Side-chain swaps on a minibinder for a chytrid phosphatase

The target is a protein-serine/threonine phosphatase from the fungus Batrachochytrium dendrobatidis, and the sequence shown may be one domain of it.

Target sequence: MHRVRDLHDGRKVVLTERVHEFLDWAQKYYEISVCSLGDQPYVDMVVNVLDPSRTVIRGIAYSARNEYMYISQSWSSRRPPKDLLSLFPYCAEREPGLPTIDPIIIDDNVSMWPADQQDNIIVVRENTQSKVWNVSLFPVVQQALSYVHESYFRQLDAWGASEKSQRGAPPTATGCYKEYLRRELSFKIASAPTGIVSDGPTGSVVAMPEAIATVSS

Starting binder, 93 residues: MIALFLFPVRNRLPVPDFPLDDNVFVRISIYPYGFGDGDVYRVFVYVFDDDDDDRRRRRIRFYRAHRDDDGFTIDFYVFFDGDLTFYRRRFRR

Every structure and every binding outcome described here was computed, not measured at the bench.

Take the starting binder as the best design so far and make F35Y/Y46D. Any predicted binding penalty from this pair?

Yes, a penalty: the pair is predicted to bind worse, so the starting binder stays the best design so far. The binder's F35, in a loop, rests on the target's P99, L156, W159 and G160, while Y35 holds no steady contact. The binder's Y46, on a strand, covers the target's G59 and I60, and D46 sits near the target's E31 instead. Two acids side by side repel, which probably contributes. The swaps came together, so their shares can't be separated.

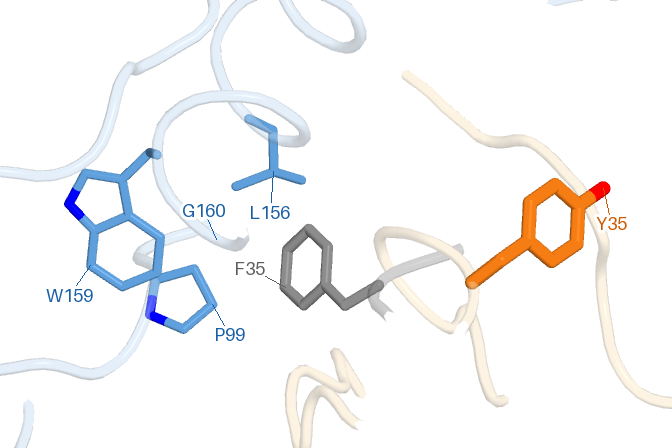
Close-up of F35Y, with the old side chain gray, the new one orange and the target's P99, L156, W159 and G160 blue. Dashes in these pictures mark polar contacts in a single prediction; the text goes by what most predictions agree on, which may be fewer bonds.

Does R12Y/R57L, made on the same starting binder, make it a weaker predicted binder of the target?

Yes, weaker, and the best design so far is unchanged. The binder's R12 is a loop residue lying against the target's R58, positive beside positive. Y12 removes that clash of charge and still touches R58, so the change at this spot doesn't explain the loss. R57, in another loop, has no steady contact before or after. Elsewhere, though, the binder's R27 lets go of R58 and F48 leaves G59, which may be where the cost lies.

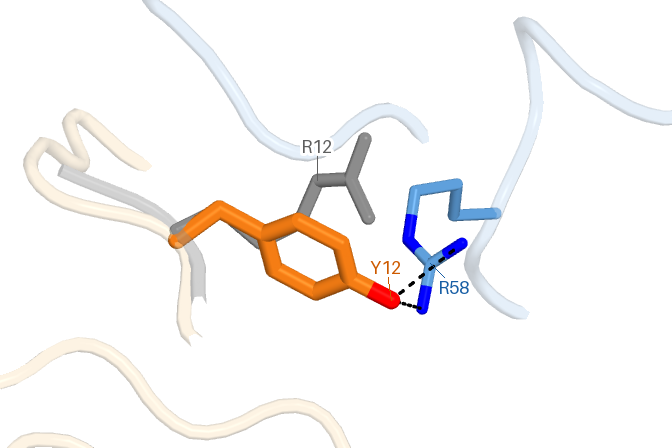
Close-up of R12Y beside the target's R58.

Before I put A3V/R42I on the order sheet, tell me: is it predicted to hurt binding to the target?

No, it's predicted to be essentially neutral, and the starting binder is kept. The binder's position 3 is on its first strand, where the backbone pairs with the target's C35. V3 keeps that pairing and the contact with D107, and adds W113. On another strand, R42 gives its side-chain hydrogen bonds to the backbone of T100 and to Y152, and I42 settles on P99 instead. Perhaps the nonpolar gains offset the lost polar bonds.

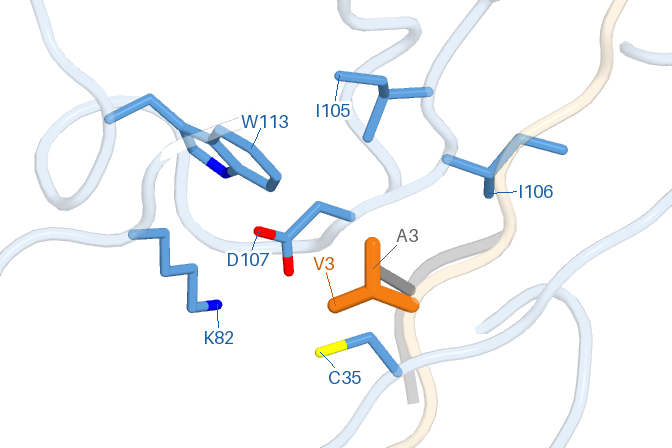
Close-up of A3V with the target's C35, K82, I105, I106, D107 and W113.

Explain what P8V/S29Q does to the predicted binding of the binder, again starting from the best design so far.

It impairs predicted binding, so the starting binder stays in place. The binder's P8, on the first strand, sits among the target's Y30, Y152, F153 and A173. V8 keeps most of that company, trading A173 for H149. S29, on a neighboring strand, hydrogen-bonds to the target's E31 and R58, whereas Q29 only grazes them. The binder's R12 and R27 also lose R58. The longer Q may fit less well where the small S bonded, but V8 could share the blame.

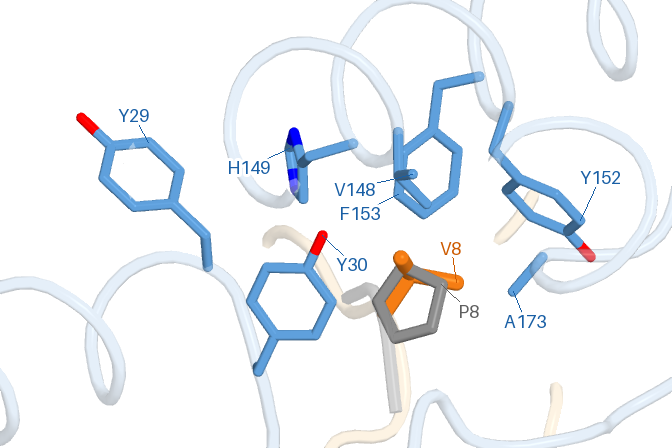
Close-up of P8V with the target's Y29, Y30, V148, H149, Y152, F153 and A173.

Any predicted binding penalty from I2L/R42V on the starting binder?

None, and no bonus either: the predicted change is too small to matter, and the starting binder carries on. L2, in the loop before the first strand, keeps the target's V34 and V46 but drops Y42. V42 loses the hydrogen bonds R42 made to the T100 backbone and to Y152, yet still rests on I101. I and L are alike in size and greasiness, which fits the small effect at position 2.

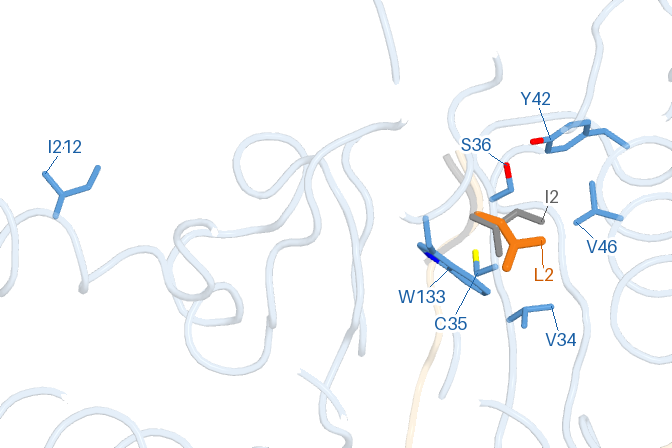
Close-up of I2L with the target's V34, C35, S36, Y42, V46, W133 and I212.

Does P8W/Y31R make the best design so far a weaker predicted binder of the target?

Yes, much weaker: the model finds no binding arrangement it trusts, and the starting binder remains the reference. P8 had the target's Y30, Y152, F153 and A173 around it, and W is far larger, so crowding is a likely cause. Y31 had touched and hydrogen-bonded the target's E31. An R there would be expected to attract that acid, so charge alone doesn't account for the failure. Which swap does the damage is not resolved.

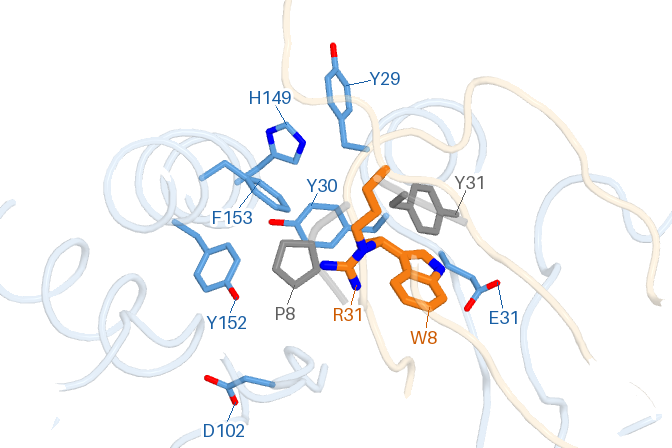
Close-up of P8W and Y31R with the target's Y29, Y30, E31, D102, H149, Y152 and F153.

Before I put F44P/Y46L on the order sheet, tell me: is it predicted to hurt binding to the target?

Yes, predicted binding suffers badly, with no reliable arrangement on the target, and the starting binder is kept. Both positions are on the same binder strand. F44 lies on the target's E31 and Y90, and Y46 on G59 and I60. Each swap removes an aromatic ring that had been touching the target, which probably matters. L46 is still nonpolar, so greasiness alone may not be enough at that position, though P44 may be the real culprit.

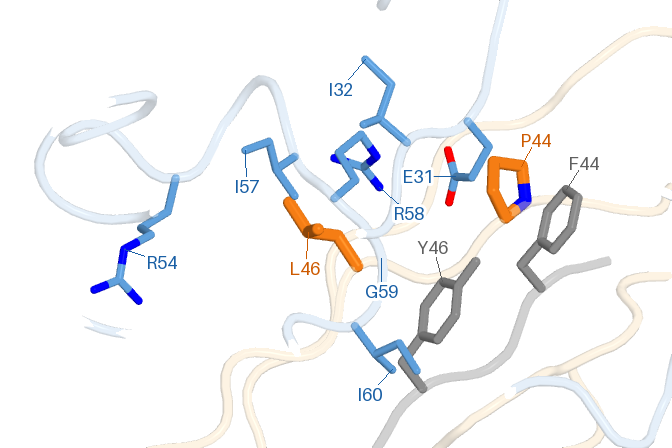
Close-up of Y46L and F44P, the variant laid onto the earlier design's pose, with the target's E31, I32, R54, I57, R58, G59 and I60.

Explain what A3V/D50N does to the predicted binding of the starting binder.

It enhances predicted binding, and this variant becomes the best design so far. V3 keeps its backbone pairing with the target's C35 and its contact with D107, and its side chain now touches C35 too. V is larger than A and just as nonpolar, so it may simply fill more space. Position 50 is in an acidic loop with no steady contact either way, so the contacts are silent on N50's share. The same A3V came out neutral beside R42I, so it isn't a proven gain by itself.

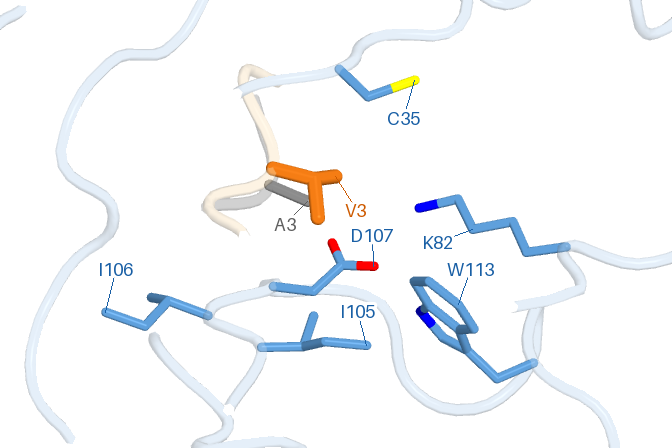
Close-up of A3V with the target's C35, K82, I105, I106, D107 and W113.

Now the best design so far carries V3 and N50. Any predicted binding penalty from adding F48D/D54N?

Yes, a heavy penalty, and the V3/N50 design stays. The binder's F48, on a strand, lies against the target's G59, and D48 has no steady contact. D54, in a loop, only brushes the target's D39, Q40, P41 and N66, and N54 loses even that. The binder's R27 also comes away from R58, and V9 from E31. Replacing a large nonpolar ring with a small charged side chain is the likelier harm, but the pair was not split.

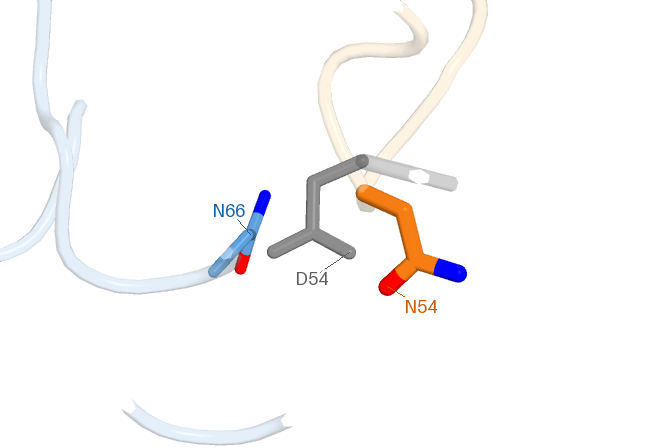
Close-up of D54N beside the target's N66, the old binder laid onto the new pose.

Does F7D/Y33S make the V3/N50 design a weaker predicted binder of the target?

Yes, far weaker, with no trustworthy pose, so the best design so far is unchanged. F7 is on the binder's first strand. Its backbone pairs with the target's E31 while its ring meets F88, C91, I101, D102 and P103. D7 would put a negative charge among mostly nonpolar neighbors and close to the acid D102, a plausible reason for the collapse. Y33, in a loop, had rested on the target's F153 and L156, and S33 is much smaller, so it may add to the loss.

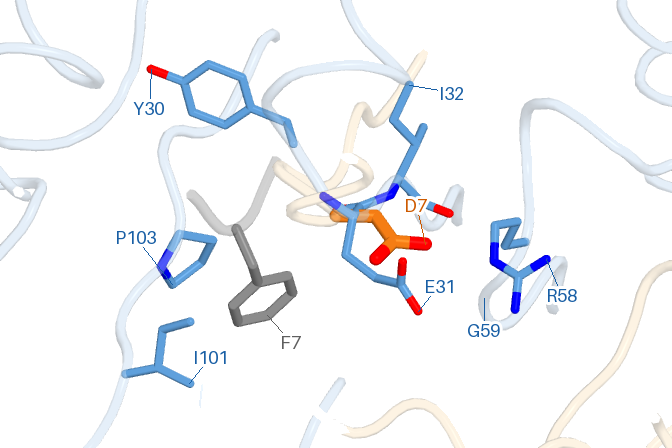
Close-up of F7D, the variant laid onto the earlier design's pose, with the target's Y30, E31, I32, R58, G59, I101 and P103.

Before I put Y33M/F79N on the order sheet, tell me: is it predicted to hurt binding to the target?

No, it's predicted to be essentially neutral, and the V3/N50 design is kept. M33 exchanges the target's F153 and L156 for L98, one nonpolar contact for another. F79, on the binder's last strand, touches the target's Y70, and N79 doesn't. The lack of any clear cost suggests that neither original side chain is essential here, unless one swap hides the other's effect.

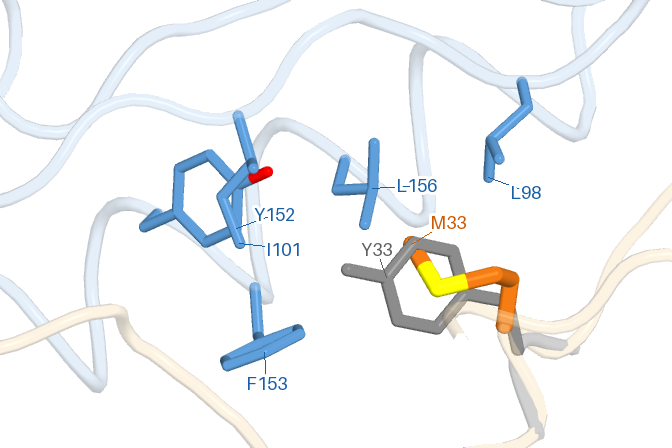
Close-up of Y33M with the target's L98, I101, Y152, F153 and L156.

Explain what F48Y/R61K does to the predicted binding of the best design so far.

It leaves predicted binding about unchanged, so the V3/N50 design remains. Y48 loses the contact F48 made with the target's G59, but it is still a large aromatic residue, unlike the D tried there before. R61, on a strand, forms a salt bridge with the target's E67. K61 loses the steady contact yet keeps the positive charge, which may soften the change.

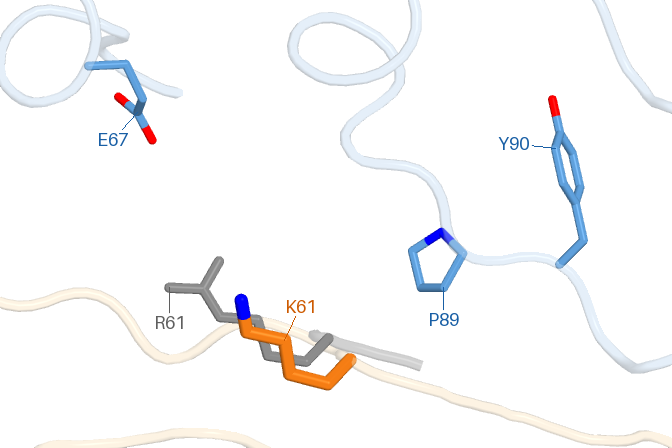
Close-up of R61K with the target's E67, P89 and Y90.

Any predicted binding penalty from R57A/F62V on the V3/N50 design?

Yes, a penalty, and the best design so far stands. In this design the binder's loop residue R57 lies on the target's Q40 and forms a salt bridge with D44. A57 has no charge and no steady contact, so a lost attraction is the natural suspect. F62 only skims the target's Y90, and V62 doesn't reach it. The binder's R42 also loses its hydrogen bond to the backbone of P99, while F7 and F44 gain Y90 without making up the difference.

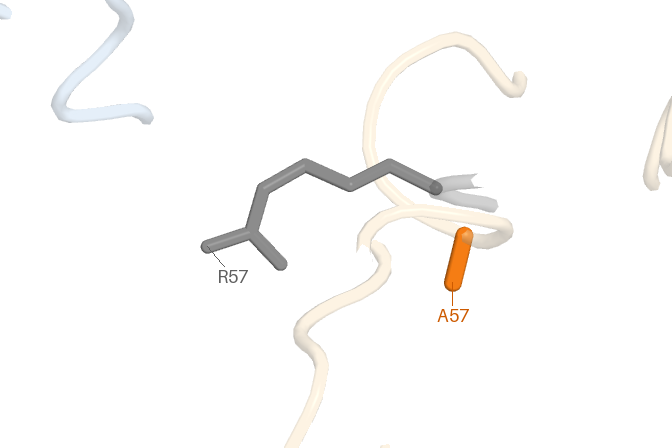
Close-up of R57A, the old binder laid onto the new pose, with no target residue close enough to be drawn.

Does F5I/Y33Q make the V3/N50 design a weaker predicted binder of the target?

No, a stronger one by prediction, and it becomes the best design so far. I5, on the first strand, keeps its backbone pairing with the target's S33 and still touches S33, C35, L84, F88 and P103, but gives up L87, I105 and W113. Q33 only skims L98, F153, L156 and D157, where Y33 had rested on F153 and L156. Elsewhere the binder's L4 gains L23 and F48 gains R54. These contacts don't clearly explain the gain; a smaller nonpolar side chain at 5 may be less crowded, but Q33 could matter as much.

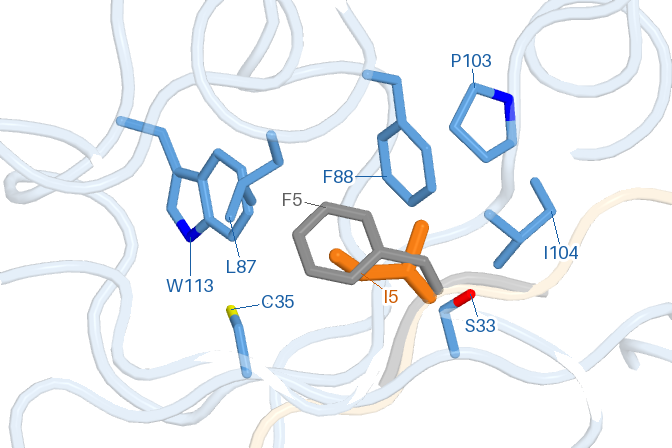
Close-up of F5I with the target's S33, C35, L87, F88, P103, I104 and W113.

The best design so far now carries V3, I5, Q33 and N50. Before I put G38F/R57A on the order sheet, tell me: is it predicted to hurt binding to the target?

Yes, predicted binding suffers badly, and the design with those four changes is kept. G38, in a loop, has no steady contact, while F38 lands on the target's K164. A57 gives up the salt bridge to the target's D44 and touches I60 instead. The binder's F35 also leaves L156 and W159, and L4 leaves L23. Losing the charge pair probably hurts, and the large F38 may disturb its surroundings, but the two effects can't be told apart.

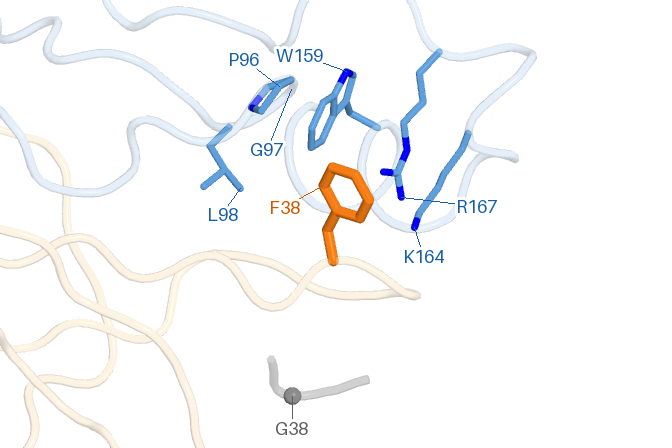
Close-up of G38F, the old binder laid onto the new pose, with the target's P96, G97, L98, W159, K164 and R167.

That leaves the design with A3V, F5I, Y33Q and D50N as the overall best, predicted to bind far better than the starting binder, in a pose the model holds with confidence.

Final binder: MIVLILFPVRNRLPVPDFPLDDNVFVRISIYPQGFGDGDVYRVFVYVFDNDDDDRRRRRIRFYRAHRDDDGFTIDFYVFFDGDLTFYRRRFRR

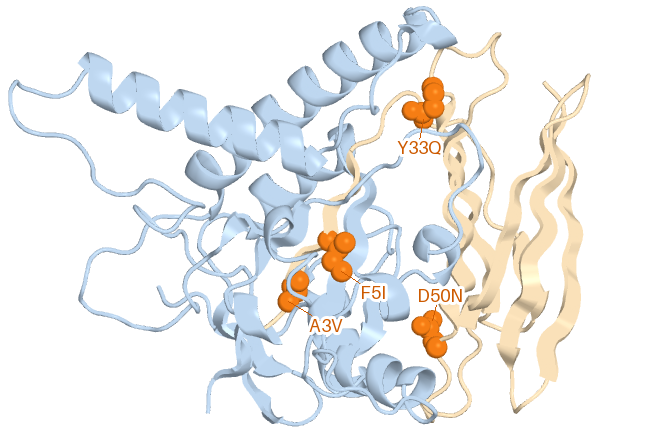
The whole final complex, target pale blue and binder pale orange, with the side chains that differ from the start, A3V, F5I, Y33Q and D50N, as orange spheres.

What does this target want from a binder? The predictions favor a first strand, residues 3 to 9, whose backbone pairs with the target's own strand around E31, S33 and C35 and with I104 and I106. Its side chains should be nonpolar: V at 3 and I at 5 both sit in the best design, though each arrived with a partner. F7 belongs among F88 and P103, and an acid there is best avoided. P8 is best left alone, since both variants carrying a replacement fell.

Around the target's E31 and R58, the predictions favor small, polar S29 and aromatic Y31, F44 and Y46, and they give no support to an acid at 46. At 48 an aromatic looks safe and an acid risky. Positive charge suits the places facing target acids: R10 by D157, R57 by D44, and R59 and R61 by E67. Of these, only 57 and 61 were tested. Both variants with A57 lost ground, each with a second swap, while K61 was tolerated.

Some positions look forgiving. L at 2, I or V at 42 and M at 33 all passed without clear cost, always in company. Contact alone is an incomplete guide, because the F5I/Y33Q gain came with several contacts given up.